Redesigning a nanobody against a DUF3297 family protein

The target is a DUF3297 family protein from a Betaproteobacteria bacterium.

Target sequence: MTEPTEKPALPDHLSADPRSPHHHPAIFEHDIGIRLNDKERNDVEEYCISEGWVKVPVGNSRDRKGNPLTIKLKGKVEAYYR

Starting nanobody, numbered straight along the chain: QVQLVESGGGLVQAGGSLRLSCAVSGRTSFLPNYGWFRQAPGKEREFVATINGVRGTTLYADSVKGRFTISRDTAKNMVFLQMNSLKIEDTALYYCAVARPVDDELLPRPEVMKYWGQGTQVTVSS

The two are predicted to dock like this:
Amino acid sequence: MTEPTEKPALPDHLSADPRSPHHHPAIFEHDIGIRLNDKERNDVEEYCISEGWVKVPVGNSRDRKGNPLTIKLKGKVEAYYR
Amino acid sequence: QVQLVESGGGLVQAGGSLRLSCAVSGRTSFLPNYGWFRQAPGKEREFVATINGVRGTTLYADSVKGRFTISRDTAKNMVFLQMNSLKIEDTALYYCAVARPVDDELLPRPEVMKYWGQGTQVTVSS
């Protein structure tokens, strides 16, 4: 109910898709960094730290429904507030 | 920080075409949602076009539908606005912007934009 201007703890699983059950609007009010295997990413749709993946687009490709194609890249995932 | 630099503005005759570009630099982390907005002298900044980073969905202001097309190049972190059949009333300072992740219907709202460019002037003459 209360919405704080305070930074919530970053969850294990986070999606930028507002329709995802892993979407948390309050987190996206802040500036977040994401690394995969110690390298910063700028193209993340979704991450899961415990499962060790980030979901990213495949270039500019789209599926038959017109949605961007994505893949999961496996590795060490870190998320942090900047 | 995220920085946005618009280019491609200028003087063009009514009925002409112009293509605006916006280069996005810095660390966005999540795939950006883009917007183009414009502001004419003495008027409030208004929505022109948006493209949702996750869904790829585009939205257009009624005044530009059928004439303007927003597109992006994800690999180059660029967003574009193709403007055809330009009218004198399209004269304005055009801004690109990056939004936080929100649903499509909220993207036209300037208050959901986190980062703004400096703007590029488009002047349409008779």
């Amino acid at each position: 109910m209360t919405e704080p201007t305070e930074k919530p703890a970053l969850p294990d699983h986070l999606s930028a898709d507002p329709r995802s059950p892993h979407h948390h609007p309050a987190i996206f009010e802040h500036d977040i960094g994401i690394r995969l295997n110690d390298k910063e990413r700028n193209d993340v749709e979704e991450y899961c730290i415990s499962e060790g993946w980030v979901k990213v687009p495949v270039g500019n490709s789209r599926d038959r429904k017109g949605n961007p194609l994505t893949i999961k890249l496996k590795g060490k995932v870190e998320a942090y507030y900047r | 920080q995220v920085q946005l630099v618009e280019s491609g503005g200028g003087l063009v005759q009514a009925g002409g075409s112009l293509r605006l570009s916006c280069a996005v630099s810095g660390r966005t982390s999540f795939l950006p949602n883009y917007g183009w907005f414009r502001q004419a002298p003495g008027k409030e900044r208004e929505f022109v076009a948006t493209i949702n980073g996750v869904r790829g969905t585009t939205l257009y202001a009624d005044s530009v539908k059928g004439r303007f097309t927003i597109s992006r190049d994800t690999a180059k972190n660029m967003v574009f606005l193709q403007m055809n059949s330009l009218k004198i009333e399209d004269t304005a300072l055009y801004y690109c912007a990056v939004a936080r992740p929100v649903d499509d219907e909220l993207l036209p709202r300037p208050e959901v934009m986190k980062y703004w460019g400096q703007g590029t002037q488009v002047t349409v003459s008779s």

Every structure here is computed, not measured, and so is every verdict on whether a change helps or hurts binding.

Trial 1 makes two mutations, F30M in CDR1 and P101I in CDR3, and binding is predicted to weaken relative to the starting design. The nanobody's F30 sits in a largely hydrophobic pocket lined by the target's L14, A16, F28, I32, I34, V44, E45 and Y47, while P101 rests against target A16 and F28. The variant cannot be placed reliably. Losing two rigid rings may loosen the fit, though either mutation could be responsible.

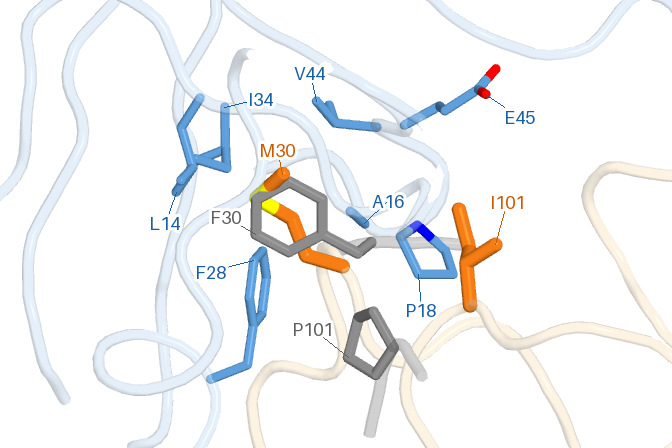
F30M and P101I near target L14, A16, F28 and V44, with old side chains in gray, new ones in orange and target residues in blue. Each close-up shows one of several predicted models, with close polar atoms joined by dashes; the text follows the consensus of the predictions, so the two can differ.

In trial 2, G56I in CDR2 pushes predicted binding downward. The glycine only grazes the target's R62 and P68, and with isoleucine there is no dependable model of the complex. A branched side chain may crowd this spot or restrict a backbone that needs glycine's freedom.

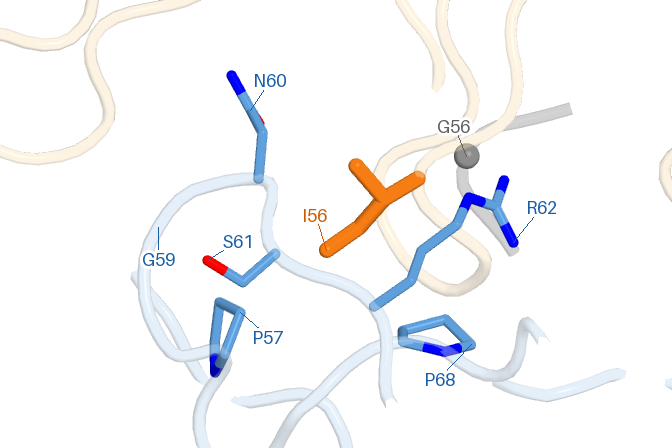
G56I beside target P57, N60, R62 and P68.

Trial 3 tries F30S, and this variant is a weaker predicted binder than the starting design. Its position on the target is uncertain. Serine is small and polar, so it would probably leave most of the phenylalanine's pocket empty.

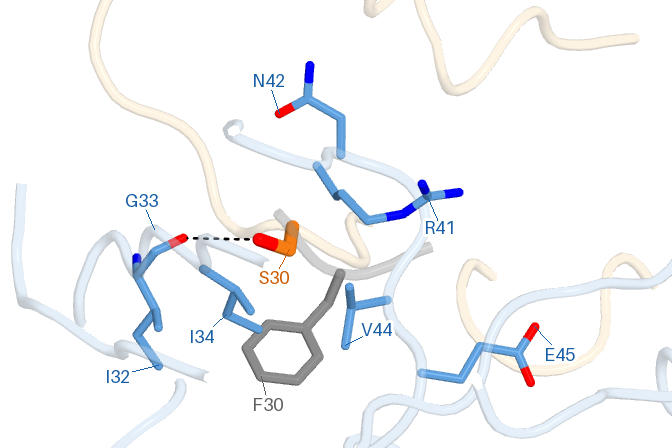
F30S with target I32, I34, V44 and E45.

For trial 4 the mutation is F30K, and the computed call is weakened binding. Again no clear binding mode emerges. Lysine is longer than serine, but it would bring a charge among the target's greasy side chains, and burying a charge is usually costly.

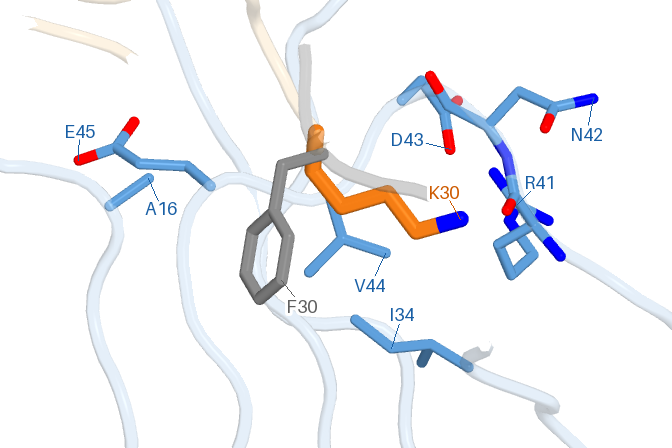
F30K, laid onto the earlier design's pose, near target A16, I34, V44 and E45.

In trial 5, F30H sends predicted binding down, with no trustworthy placement. Histidine keeps a flat aromatic ring, but a smaller and more polar one. The target's pocket seems to need hydrophobic bulk as well as a ring.

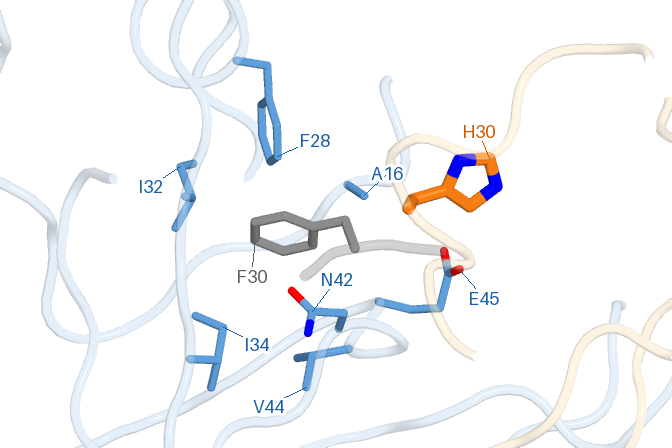
F30H among target A16, F28, I32, I34 and V44.

The R100K variant of trial 6, changed in CDR3, is expected to bind more weakly than the starting design. The arginine only brushes the target's F28 and E29, and lysine keeps its charge, yet the modelled complex becomes uncertain. Such light contacts do not explain the loss.

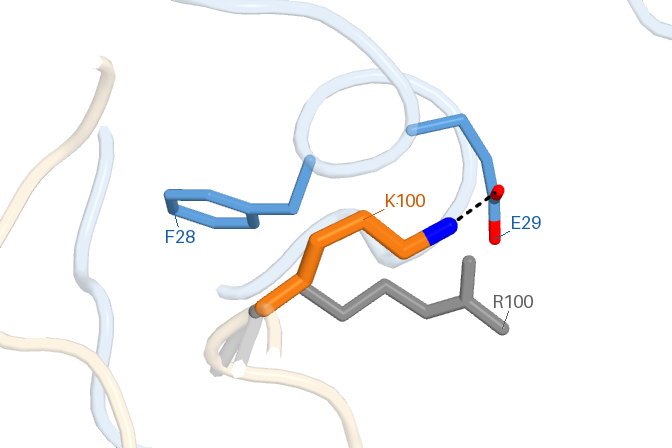
R100K next to target F28 and E29.

Trial 7 makes V102L in CDR3, and predicted binding improves. Leucine, like the valine before it, just skims the target's P18. Elsewhere, the nanobody's R100 settles against target F28, while its D103 loses a salt bridge to target R19 and its K114 loses a hydrogen bond to the backbone of target H30. The contacts offer no clear reason for the gain, though the loop may sit differently. V102L is carried forward.

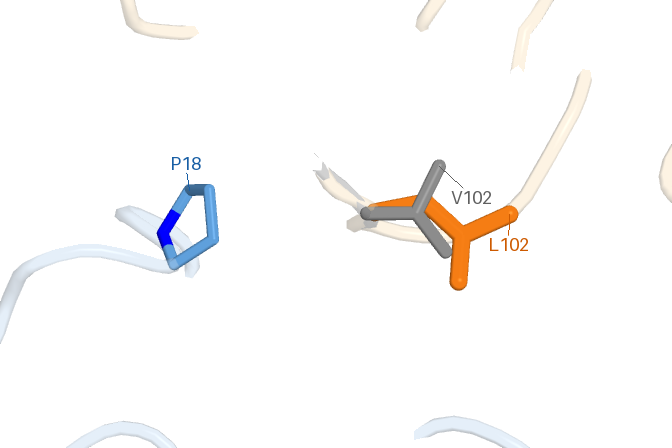
V102L beside target P18.

In trial 8, L31M in CDR1 and V54R in CDR2 together push predicted binding upward. The nanobody's V54 lay against target A16, D17 and E45. Arginine keeps the contact with A16 and D17, forms a salt bridge with E45 and hydrogen-bonds to target N67, a natural match for this acidic patch. Methionine at 31 gives up leucine's contacts with target D43 and P57 and its backbone hydrogen bond to target V44.

Nearby, the nanobody's S29 and R55 gain hydrogen bonds, while its R27 loses a salt bridge and T28 loses hydrogen bonds. This trial cannot divide the credit, and both mutations join the best design so far.

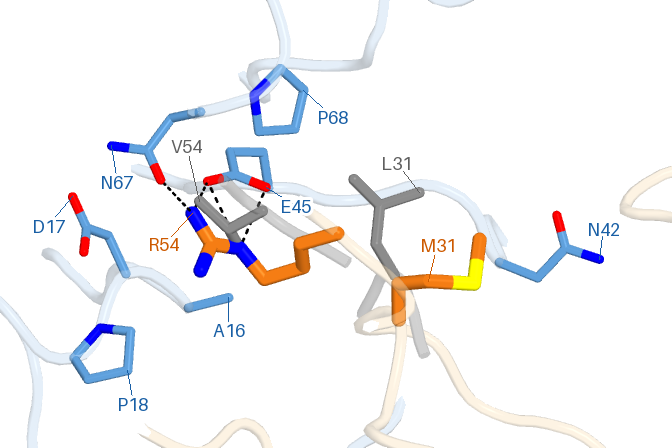
V54R and L31M with target A16, D17, N42, E45 and N67.

Trial 9 combines F30W with E105D in CDR3, giving a much weaker predicted binder than the best design so far. The variant finds no convincing position. Tryptophan may be too large for the pocket that holds phenylalanine, and the shorter aspartate may miss the salt bridge that E105 makes with target R19. The two effects cannot be separated.

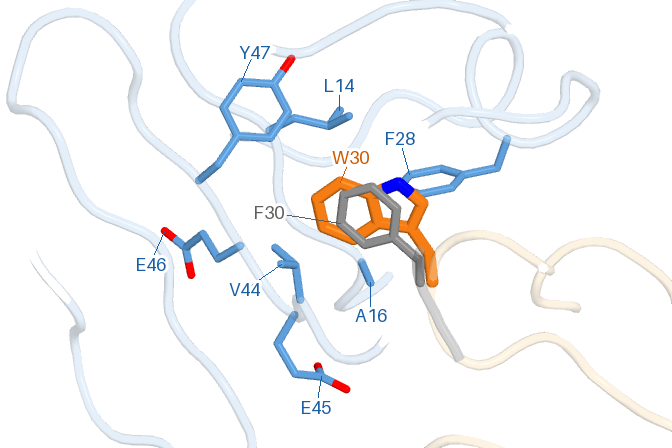
F30W among target L14, A16, F28, V44 and Y47.

Trial 10 pairs L102V with K114F in CDR3, and the prediction is weakened binding. In the best design so far, K114 hydrogen-bonds to the backbone of target F28 and H30 and forms a salt bridge with target D31. Phenylalanine lies against target E29, H30 and D31 but can make none of those bonds. Valine at 102 loses the faint touch on target P18, and the nanobody's E105 lets go of target R19. Either mutation could contribute.

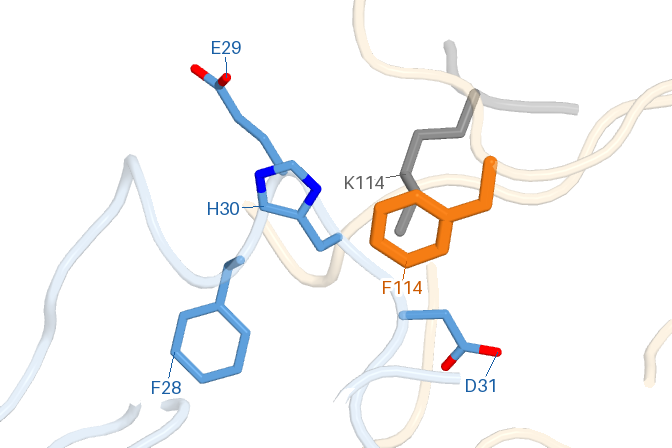
K114F against target F28, E29, H30 and D31.

In trial 11, T28K in CDR1 and G56Y drive predicted binding sharply downward. The original residues make only glancing contact, T28 with target N42 and G56 with target R62, and the variant has no reliable placement. This is another loss with a bulky residue at 56, which suggests limited room, but the lysine may share the blame.

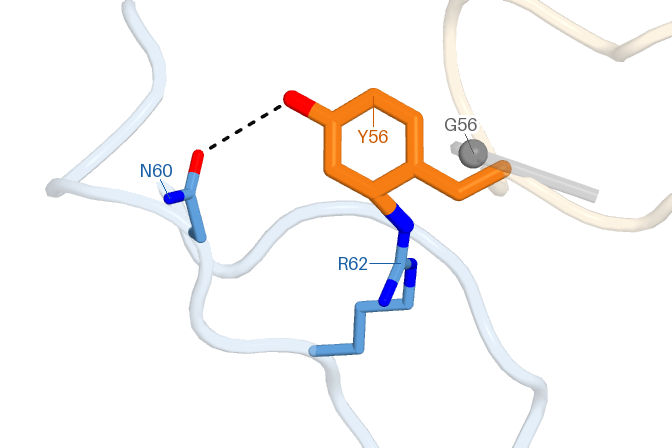
G56Y near target N60 and R62.

Trial 12 makes the reversion R54V, and the variant is expected to bind far more weakly than the best design so far. Valine can supply neither the salt bridge to target E45 nor the hydrogen bond to target N67, and the complex is no longer modelled with confidence. Because M31 stays in place, the result points to arginine as the useful half of trial 8.

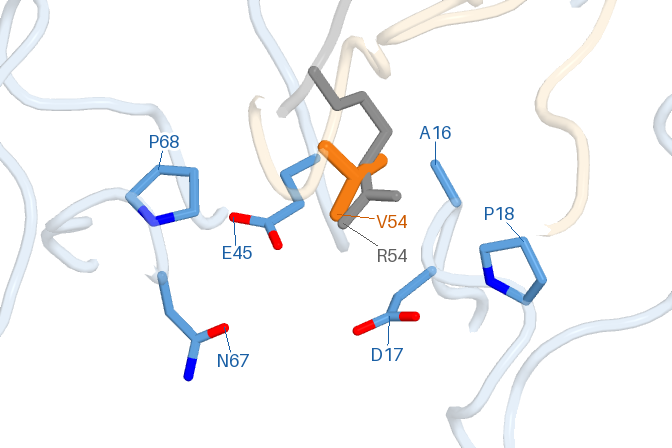
R54V with target A16, D17, E45 and N67.

Trial 13 tests R100A, and predicted binding is greatly weakened. By now the nanobody's R100 lies along target F28 and E29 and forms a salt bridge with E29. Alanine keeps only the contact with F28, and the neighboring P101 loses its own contact with that ring. The long, charged side chain appears to anchor CDR3 to this target helix.

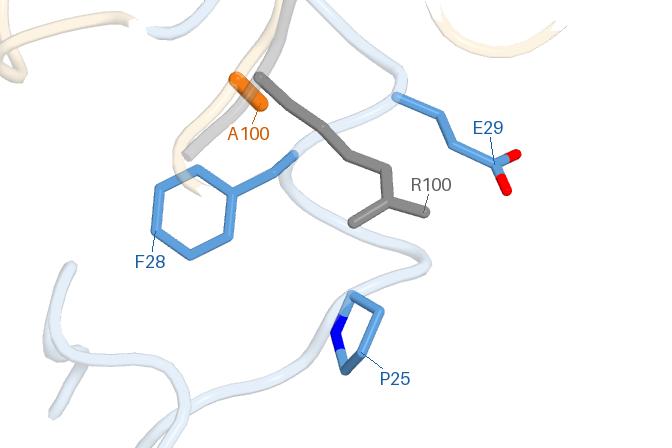
R100A beside target P25, F28 and E29.

In trial 14, the reversion M31L moves predicted binding up. Both residues make only marginal contact with target N42 and V44, so the local contacts do not explain the gain. Elsewhere, the nanobody's K114 adds a hydrogen bond to the backbone of target E29, while its S29 and R55 each lose one. Leucine is kept, which further suggests that trial 8 owed its gain to V54R.

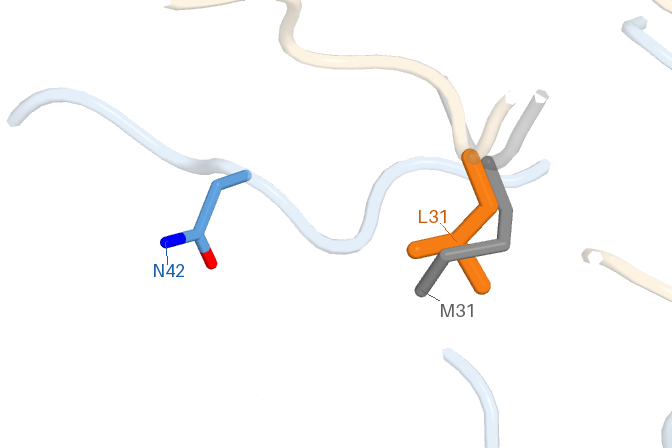
M31L near target N42.

Trial 15 makes D103S and Y115A, both in CDR3, and yields a far weaker predicted binder than the best design so far. D103 had regained its salt bridge with target R19, and Y115 lay against target D31 and hydrogen-bonded to it. Neither smaller replacement keeps a steady hold on the target, and the nanobody's R54 and P101 lose some packing too. Both lost anchors may matter, but neither is tested alone.

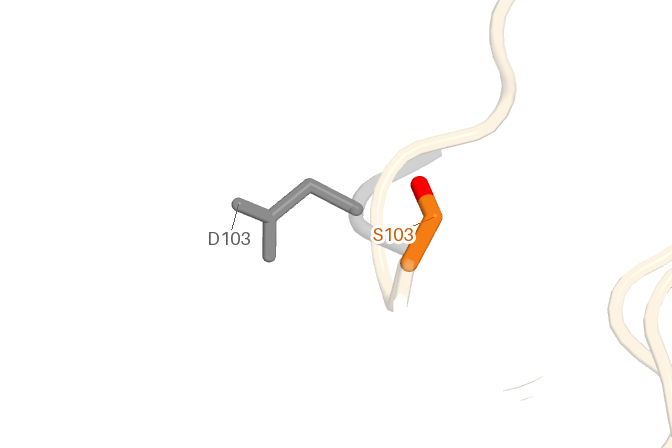
D103S, with the old binder laid onto the new pose and no target residue close enough to draw.

The mutation in trial 16 is K114Q, and computed binding is much weaker. The lysine hydrogen-bonds to the backbone of target F28, E29 and H30 and pairs with the charge of target D31. Glutamine retains only the bond to F28, and the nanobody's R100 also loses its salt bridge to E29. Together with the phenylalanine variant, this suggests that a cluster of backbone oxygens beside an acid calls for a positive charge.

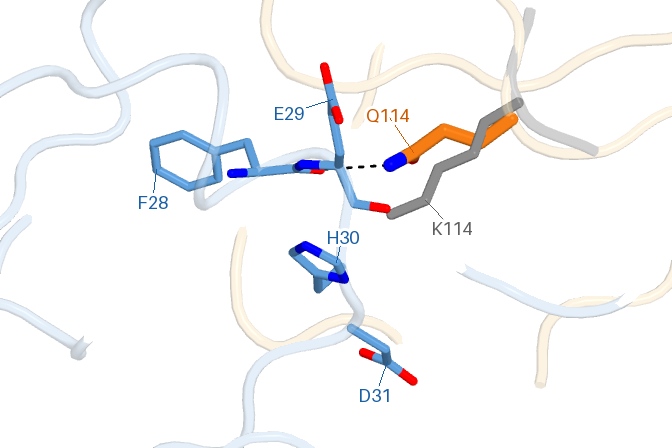
K114Q with target F28, E29, H30 and D31.

In trial 17, R54L pushes predicted binding steeply down. The arginine rests against target A16, D17, E45 and P68, besides its salt bridge to E45 and hydrogen bond to N67. With leucine, the placement becomes uncertain. Leucine is larger than valine and fares poorly too, so arginine's charge and reach probably matter more than hydrophobic bulk.

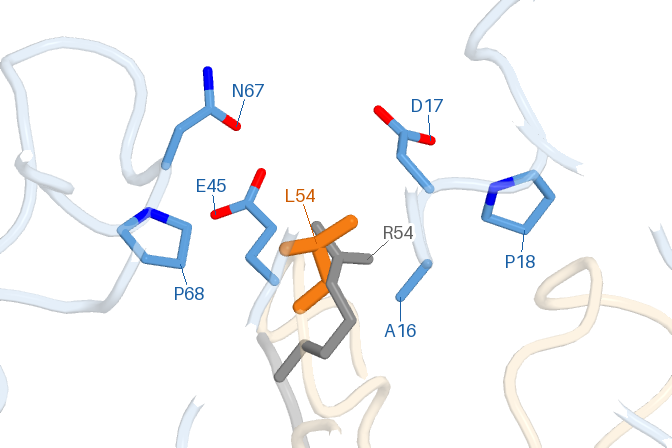
R54L among target A16, D17, E45, N67 and P68.

The T28I variant of trial 18 is a weaker predicted binder than the best design so far. Threonine lightly touches target I32, N42 and R82, and isoleucine only N42. The nanobody's R27 loses its backbone hydrogen bond to target R82, and its S29 trades a backbone-to-backbone bond with target I32 for a side-chain one and leaves target G33. The cost may come from disturbing these neighbors.

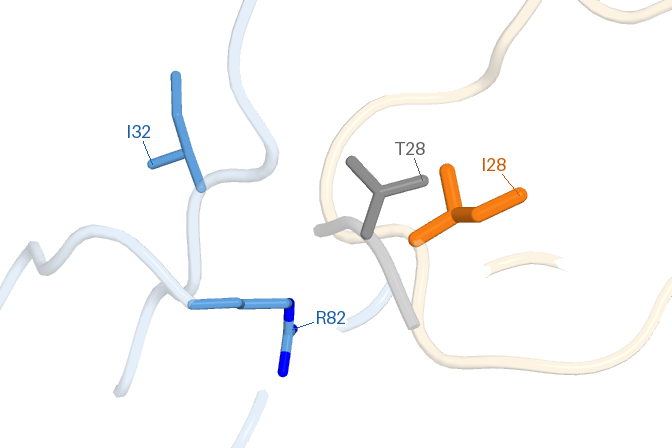
T28I near target I32 and R82.

Trial 19 revisits R100K on the best design so far, and binding is predicted to be greatly weakened. Lysine preserves the salt bridge with target E29 but loses the contact with target F28. The nanobody's P101, D103 and K114 also lose contacts, with target A16, R19 and F28 respectively. Charge alone seems insufficient, and arginine's broad, flat tip may help seat the whole loop.

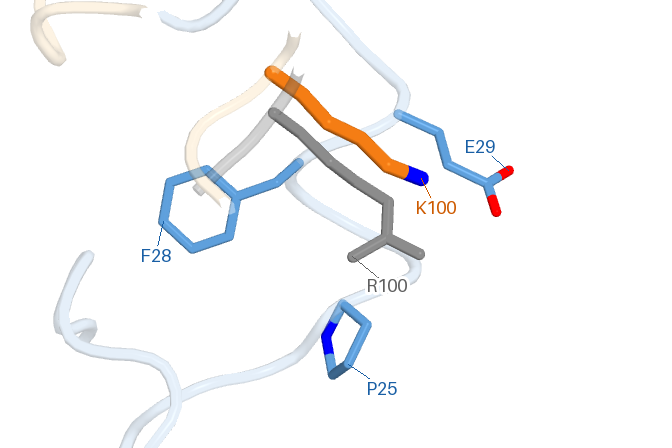
R100K alongside target P25, F28 and E29.

The best design overall comes from trial 14 and differs from the start by V54R and V102L. It is predicted to bind far better than the starting nanobody, and its interface is modelled with confidence.

Final sequence: QVQLVESGGGLVQAGGSLRLSCAVSGRTSFLPNYGWFRQAPGKEREFVATINGRRGTTLYADSVKGRFTISRDTAKNMVFLQMNSLKIEDTALYYCAVARPLDDELLPRPEVMKYWGQGTQVTVSS

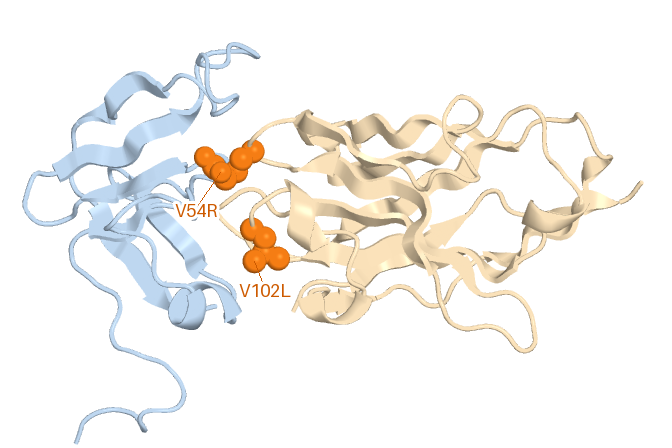
The whole final complex, with the target in pale blue, the nanobody in pale orange and the side chains changed by V54R and V102L as orange spheres.

The predictions favor a hydrophobic anchor supported by well-placed charges. The anchor is the nanobody's F30, in the pocket around target L14, F28, I32, I34, V44 and Y47. Smaller polar residues and lysine fare worse there, as do methionine and tryptophan, though those two appear only alongside other mutations. Next door, the nanobody's S29 hydrogen-bonds to the target's backbone, and its P101 covers target A16 and F28.

The target's acidic patches favor particular positive side chains: arginine at nanobody position 54 for target E45 and N67, arginine at 100 for target F28 and E29, and lysine at 114 for target D31 and the backbone just before it. The nanobody's D103, facing target R19, and Y115, facing target D31, look worth keeping, although they are only tested together. Leucine is preferred at nanobody positions 31 and 102, for reasons the contacts leave unclear.

The predictions argue against neutralizing those charges, treating lysine as a stand-in for R100, or putting bulkier residues at nanobody positions 28 and 56, even though both hardly touch the target.